The binder, a nanobody, covered a surface of the Regulator of ribonuclease activity B domain-containing protein from Paracoccaceae where a largely hydrophobic helical face adjoins β-strands. The strands offered exposed backbone and aromatic side chains, with several acidic residues nearby. In the starting design, the CDR3 loop reached both helix and strands, supported by CDR2 and the framework.

Target sequence: MFGLFKKKTRANKNDAVRKALAGYGDDGTRPRHVIHFAYAKKGGQDAAAAEEIIRRYLAPDVLEPAEVGDGIRFEQNREVASAEFDAMTDGLERDLAEIGWEYDGWECAVETGEEE

Starting binder sequence: QVQLQESGGGLVQPGGSLRLSCAASGFTFSDYYMSWVRQAPGEGREWVSTINENGDRTYYADSVKGRFTIARDNVKNTLYLLMDSLKSDDTAVYYCARSHYFFAQGRYWGQGTQVTVSS

In silico complex, binder last:
Amino acid sequence: MFGLFKKKTRANKNDAVRKALAGYGDDGTRPRHVIHFAYAKKGGQDAAAAEEIIRRYLAPDVLEPAEVGDGIRFEQNREVASAEFDAMTDGLERDLAEIGWEYDGWECAVETGEEE
Amino acid sequence: QVQLQESGGGLVQPGGSLRLSCAASGFTFSDYYMSWVRQAPGEGREWVSTINENGDRTYYADSVKGRFTIARDNVKNTLYLLMDSLKSDDTAVYYCARSHYFFAQGRYWGQGTQVTVSS
Repeated sequence: MFGLFKKKTRANKNDAVRKALAGYGDDGTRPRHVIHFAYAKKGGQDAAAAEEIIRRYLAPDVLEPAEVGDGIRFEQNREVASAEFDAMTDGLERDLAEIGWEYDGWECAVETGEEE
Repeated sequence: QVQLQESGGGLVQPGGSLRLSCAASGFTFSDYYMSWVRQAPGEGREWVSTINENGDRTYYADSVKGRFTIARDNVKNTLYLLMDSLKSDDTAVYYCARSHYFFAQGRYWGQGTQVTVSS
């Protein structure tokens, strides 16, 4: 038997959010407001470097200093249940870590139906 | 200026109960969703529960549904987590967080309170 490995990947964390949304009737496929957070670790590069990386992966509707800590809040409107979304968050986490930043994750509005 | 202070953690036996509290200051408490997240040693943060501004909508991770109850008191600016039927897997530091939406994954604002479930 080959070894099984357990991992807490960015995709697994994203799946946890999508499973919770599904429990409330939201399959994650409709565009919605998404808010991301990233924070500088000790010795991390400046916020301008982090912003450059963020803009490689998305065109944020809002990008501003986080209210608490040494961080960035950045926002977009999109679906959250797609391979493209997971690739984006994987890239953010990887590339921000290289400059001493932690991608802390995302939160989003619940979108259950097409209404209007 | 945003300040969140968790309390009420402790050591309990499996099947036991605890009530966590979070005192909030430095913002208009009733304008925000509030969340509980937890972190076990050597693991990432796990979302536990979220409550909307007036408390009429509550959300739970599957791992805690039916065992945990989130509540808020907007007069006292206090968030609560009532935990019943505790299991060893619930052992973690519990943090309250101000959030904008369901399933907060952002930075925590408090120091956390330790919950340890062991026989």

All structures and binding outcomes were computed, with no affinity measurements behind them. Numbering runs sequentially along each chain and follows no antibody scheme. Each variant was made by editing the best binder so far, called the reference, and was compared with it.

## Variant 1: R98G

R98G was a probable large impairment to binding. Arg98, in the binder's CDR3, had formed a salt bridge with target Glu67. Glycine could supply no such pairing, and the complex could not be modelled reliably.

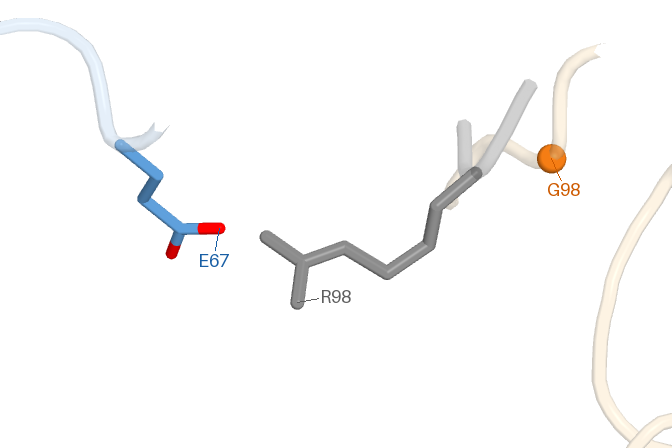
R98G beside target Glu67, with the old side chain gray, the new residue orange and the target blue. The close-ups each come from a single predicted structure, whose polar contacts are dashed; the text goes by what most predictions agree on, which may be fewer bonds.

## Variant 2: R98N

Relative to the reference, R98N was predicted to strongly disfavor complex formation. No dependable binding geometry emerged. Asparagine is polar, but presumably lacked the reach and charge to engage target Glu67.

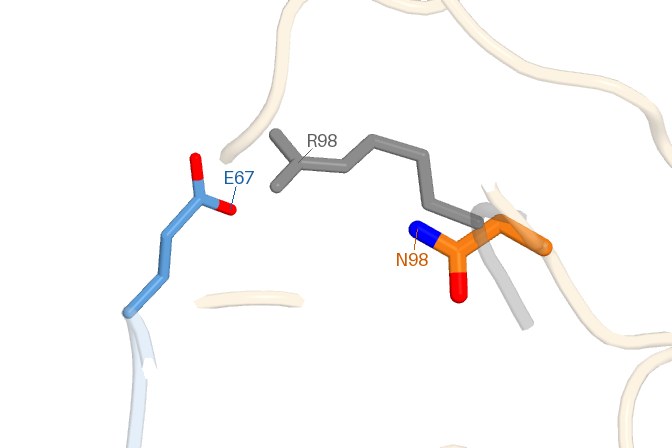
R98N with target Glu67.

## Variant 3: Y101V and R107Y

With the CDR3 edits Y101V and R107Y, the binder was predicted to bind much less strongly. Its Tyr101 had hydrogen-bonded to target His33 and lain against Ile35, Cys108 and Ala109, while its Arg107 had paired with target Glu102 and Asp104. The variant could not be placed confidently, and neither edit could be blamed alone.

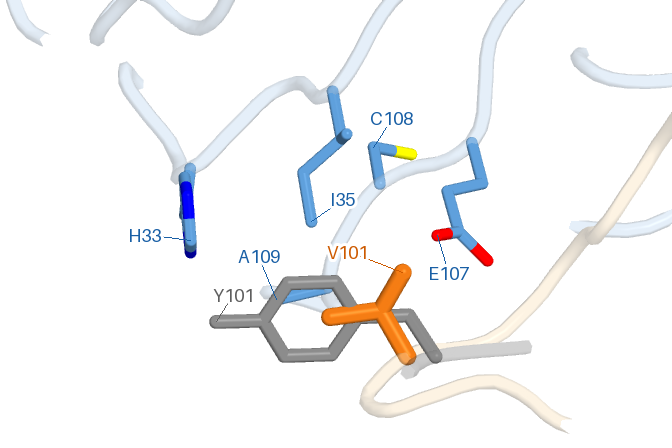
Y101V among target His33, Ile35, Glu107, Cys108 and Ala109.

## Variant 4: F102V and Q105P

Given F102V and Q105P in CDR3, the variant was expected to surpass the reference in binding. Binder Val102 gave up phenylalanine's packing against target Ala20, Leu21 and Tyr24. Binder Pro105 kept glutamine's contacts with target Gly105 and Trp106 and added Phe37 and Glu107. Proline may also have stiffened the loop, although the two effects were not separated. Both edits were carried forward.

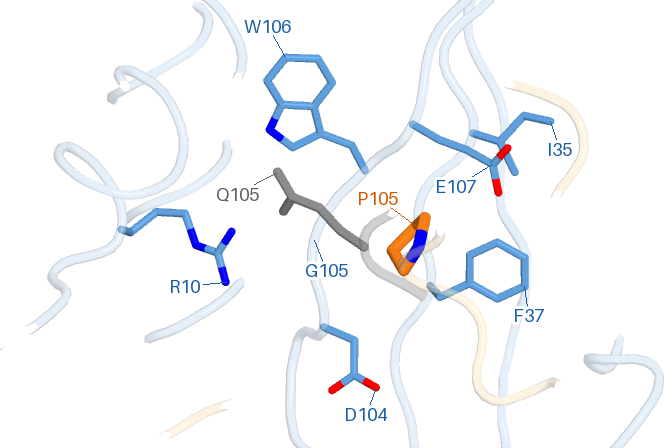
Q105P near target Phe37, Gly105, Trp106 and Glu107.

## Variant 5: R57E

The reading for R57E was a probable loss in predicted affinity. Neither side chain at this CDR2 position touched the target consistently, so contacts did not explain the result.

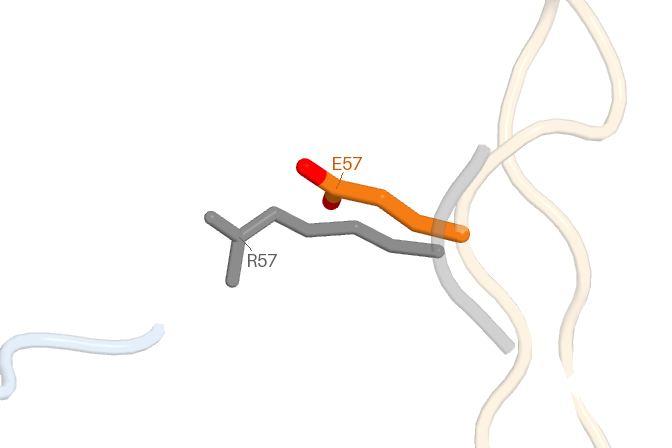
R57E, with no target residue close enough to draw.

## Variant 6: G106Y

G106Y was modelled as an impairment to binding. Gly106 in CDR3 had only grazed target Phe37 and Tyr39, whereas tyrosine rested against target Asp104 and Gly105. The extra contact may not have repaid the loss of glycine's backbone freedom.

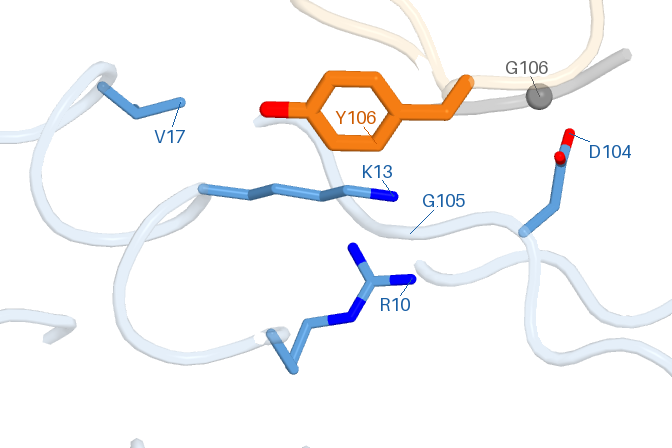
G106Y near target Asp104 and Gly105, with the old binder laid onto the new pose.

## Variant 7: Y101G

Compared with the reference, Y101G was computed to sharply disfavor complex formation, and no reliable pose remained. The edit removed the ring that had covered target His33, Ile35, Cys108 and Ala109, suggesting that binder Tyr101 was an anchor in its own right.

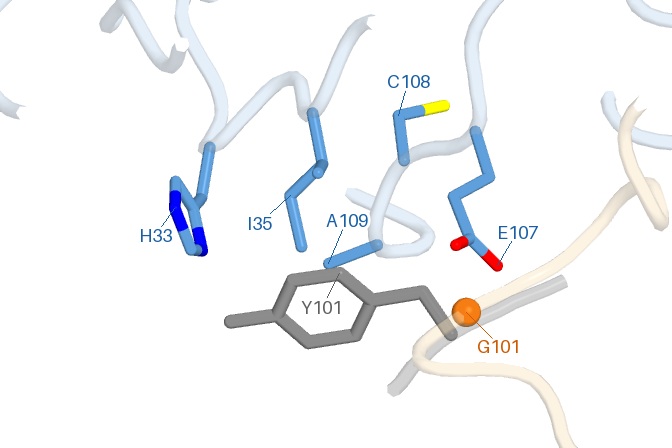
Y101G with target His33, Ile35, Glu107, Cys108 and Ala109.

## Variant 8: R98G and G106K

Edited by R98G and G106K, the binder was predicted to bind far more weakly. The arginine that paired with target Glu67 was gone, and the binding geometry was uncertain. A positive charge elsewhere in CDR3 did not rescue R98G.

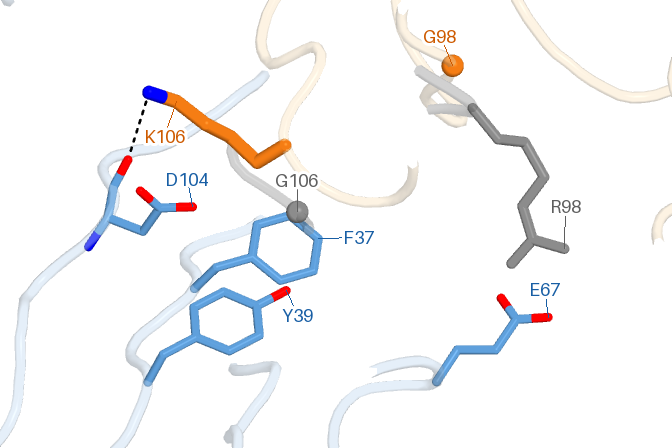
G106K and R98G with target Phe37, Tyr39, Glu67 and Asp104.

## Variant 9: R98N

Given R98N, now alongside F102V and Q105P, the variant was expected to fall far short of the reference. Binder Asn98 made no lasting target contact, again pointing to the lost salt bridge with target Glu67.

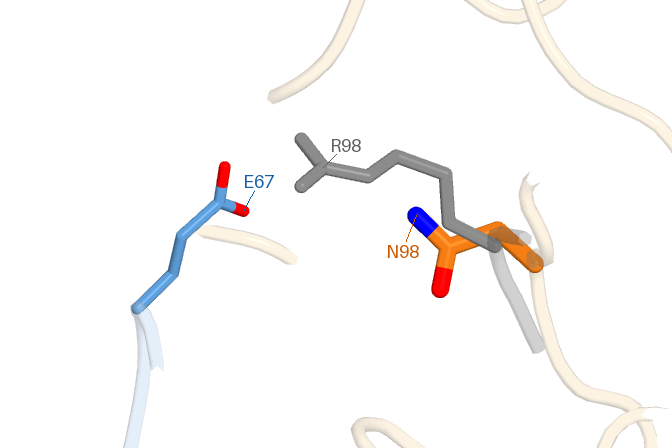
R98N beside target Glu67.

## Variant 10: P105L

For P105L, the prediction was a loss in affinity. Proline had fitted against target Phe37, Gly105, Trp106 and Glu107, whereas leucine only brushed Asp104, Gly105 and Trp106. Ring shape or rigidity apparently mattered more than hydrophobic bulk.

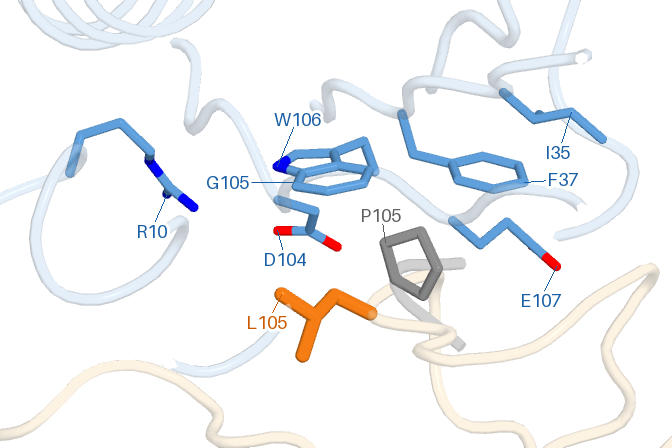
P105L near target Phe37, Asp104, Gly105, Trp106 and Glu107.

## Variant 11: A104K

A104K in CDR3 was a predicted impairment to binding. Alanine had lightly touched target Glu107, while lysine lay across the strands and formed a salt bridge with target Asp104. However, the binder shifted, and its Pro105 lost target Phe37, Gly105 and Trp106. Lysine seemed to compete for proline's surface.

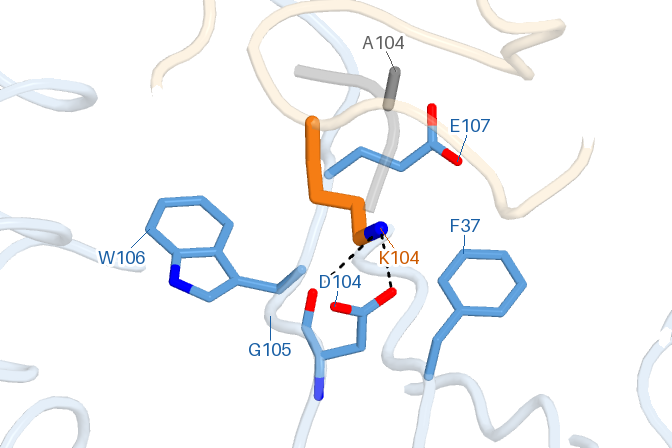
A104K with target Phe37, Asp104, Gly105, Trp106 and Glu107.

## Variant 12: H100Q and F103P

Relative to the reference, the CDR3 edits H100Q and F103P were predicted to strongly disfavor complex formation. Binder Gln100 kept histidine's contacts and added a hydrogen bond to target Arg73. Binder Pro103 lost phenylalanine's contacts with target Ala20 and Leu21, and Pro105 parted from target Phe37. This variant alone could not apportion the loss.

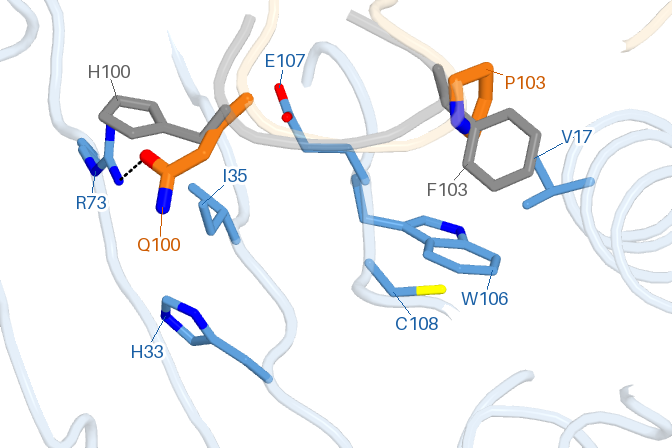
F103P and H100Q near target Val17, Ile35, Arg73 and Glu107.

## Variant 13: F103P

With F103P alone, the binder was expected to bind much less strongly. Of phenylalanine's target partners, Val17, Ala20, Leu21 and Glu107, proline retained only Val17. This edit therefore sufficed for a large loss, possibly because proline also constrained the loop backbone.

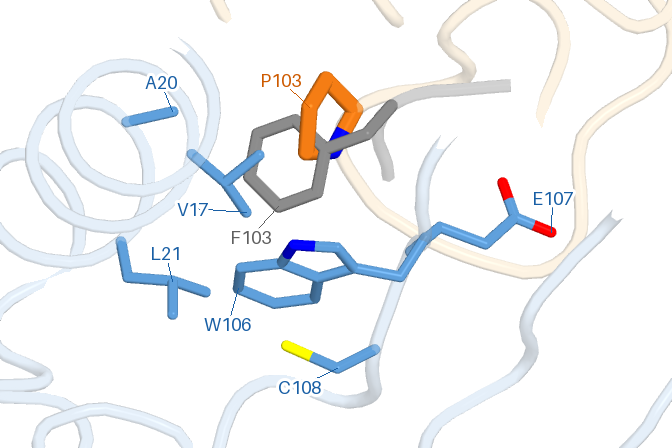
F103P with target Val17, Ala20, Leu21 and Glu107.

## Variant 14: F103M

Given F103M, the variant was expected to fall short of the reference in binding. Methionine merely skimmed target Val17, Trp106 and Glu107. Binder Trp47 gained contact with target Ala16, and binder Ala104 a backbone hydrogen bond with target Trp106. These gains apparently did not offset looser packing at binder positions 103 and 105.

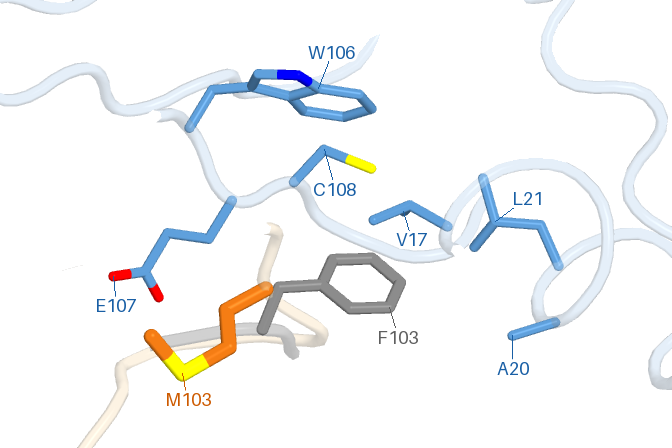
F103M near target Val17, Ala20, Leu21, Trp106 and Glu107.

## Variant 15: H100E

The reading for H100E was a probable gain in predicted affinity. Glutamate preserved histidine's packing against target Ile35 and its backbone hydrogen bond to target Glu107, and added a salt bridge with target Arg73. Binder Val2 also reached target Val68. The complementary charge was the likeliest explanation, and the edit was carried forward.

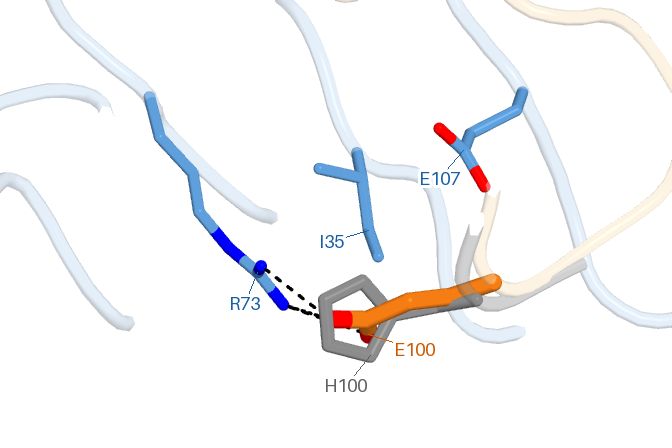
H100E with target Ile35, Arg73 and Glu107.

## Variant 16: P105R

P105R was computed to impair binding. Arginine formed a salt bridge with target Asp104, but approached the like-charged target Arg10 and lost proline's contacts with Phe37 and Glu107. Binder Tyr101 lost its backbone hydrogen bond to target Glu107, and binder Arg107 its salt bridge with target Glu102. These costs plausibly outweighed the new pairing.

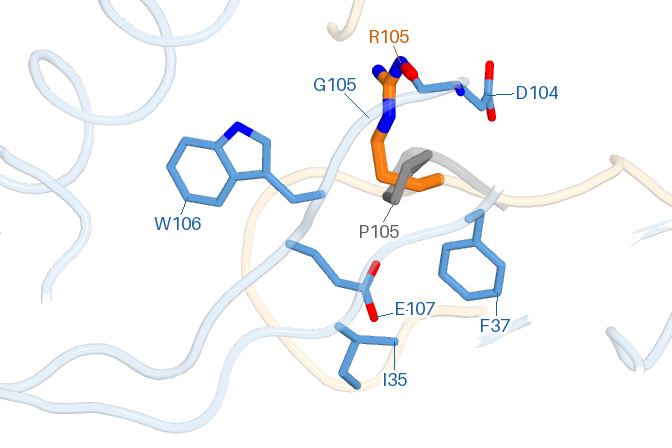
P105R near target Phe37, Asp104, Gly105, Trp106 and Glu107.

## Variant 17: F103G

Against the reference, F103G was predicted to strongly favor complex formation. Phenylalanine had rested on target Val17 and Glu107, which glycine scarcely touched. In the binder's framework, however, Trp47 now met target Ala16 and Val17, and Arg45 gained a backbone hydrogen bond to target Lys13, although binder Val2 and Pro105 lost some packing. Unlike rigid proline or bulky methionine, glycine may have provided both the room and the flexibility for the framework to settle against the helix. The edit was carried forward.

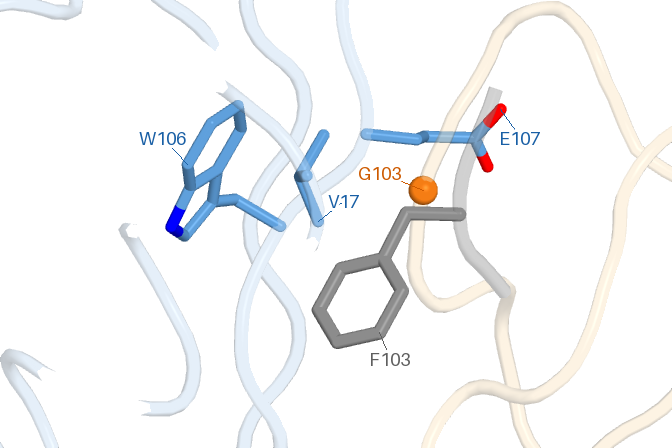
F103G with target Val17, Trp106 and Glu107.

## Variant 18: V102Y

Edited by V102Y, the binder was predicted to bind far less strongly. Its Val102 had contacted target Leu21 and formed a backbone-to-backbone hydrogen bond with target Cys108. Tyrosine may have been too large for this arrangement, but no trustworthy pose was available to confirm that.

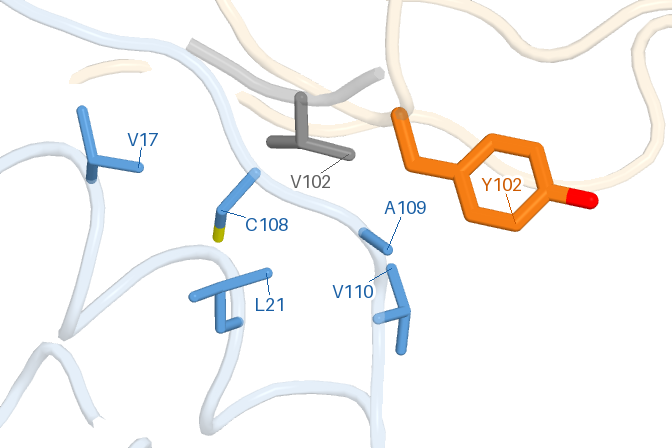
V102Y near target Leu21, Cys108 and Val110, with the variant laid onto the earlier design's pose.

## Variant 19: Y101S and R107N

Given Y101S and R107N, the variant was expected to bind far worse than the reference. Binder Ser101 hydrogen-bonded to the backbone of target Cys108 and Ala109 but no longer reached His33 or Ile35. Binder Asn107 touched target Phe37, without arginine's Tyr39 contacts or its salt bridges to target Glu102 and Asp104. Either set of losses could have contributed.

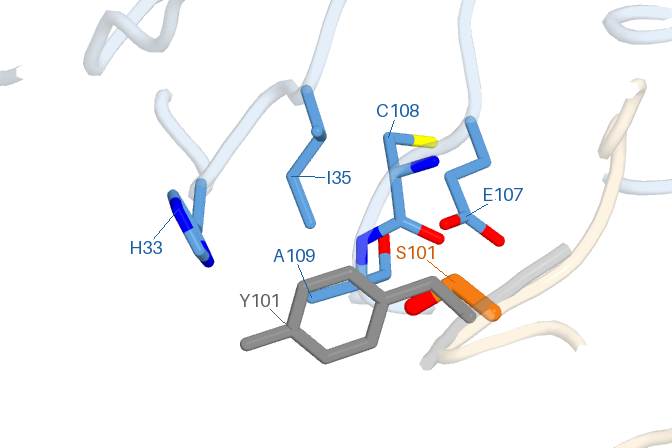
Y101S among target His33, Ile35, Glu107, Cys108 and Ala109.

## Final design and target preferences

The best design combined H100E, F102V, F103G and Q105P, and was predicted to bind far better than the starting nanobody, with a confidently modelled interface.

Final binder sequence: QVQLQESGGGLVQPGGSLRLSCAASGFTFSDYYMSWVRQAPGEGREWVSTINENGDRTYYADSVKGRFTIARDNVKNTLYLLMDSLKSDDTAVYYCARSEYVGAPGRYWGQGTQVTVSS

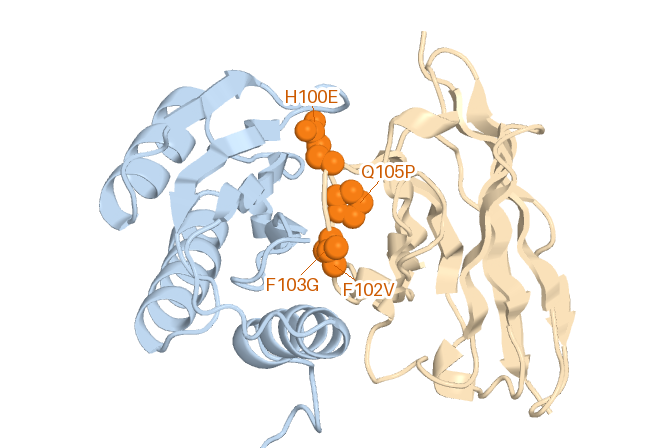
The final complex, with the target pale blue, the binder pale orange and side chains that differ from the start as orange spheres.

The predictions favored a CDR3 that matched the target's local charges: binder Arg98 against target Glu67, binder Glu100 against target Arg73, and binder Arg107 against target Glu102 and Asp104, although Arg107 was never edited alone. They also favored the binder's aromatic Tyr101 over target His33 and Ile35, followed by compact residues: Val102, Gly103, Ala104, Pro105 and Gly106. This stretch paired its backbone with target Trp106 and Cys108, while binder Trp47 and Tyr59 covered the helix.

On these predictions, the edits to avoid in the binder were shortening Arg98 or Tyr101, placing proline or methionine at 103, adding bulk at 102 or 104 through 106, and reversing the charge at 57. A new salt bridge was favored where it preserved the surrounding fit, and disfavored where it displaced existing contacts.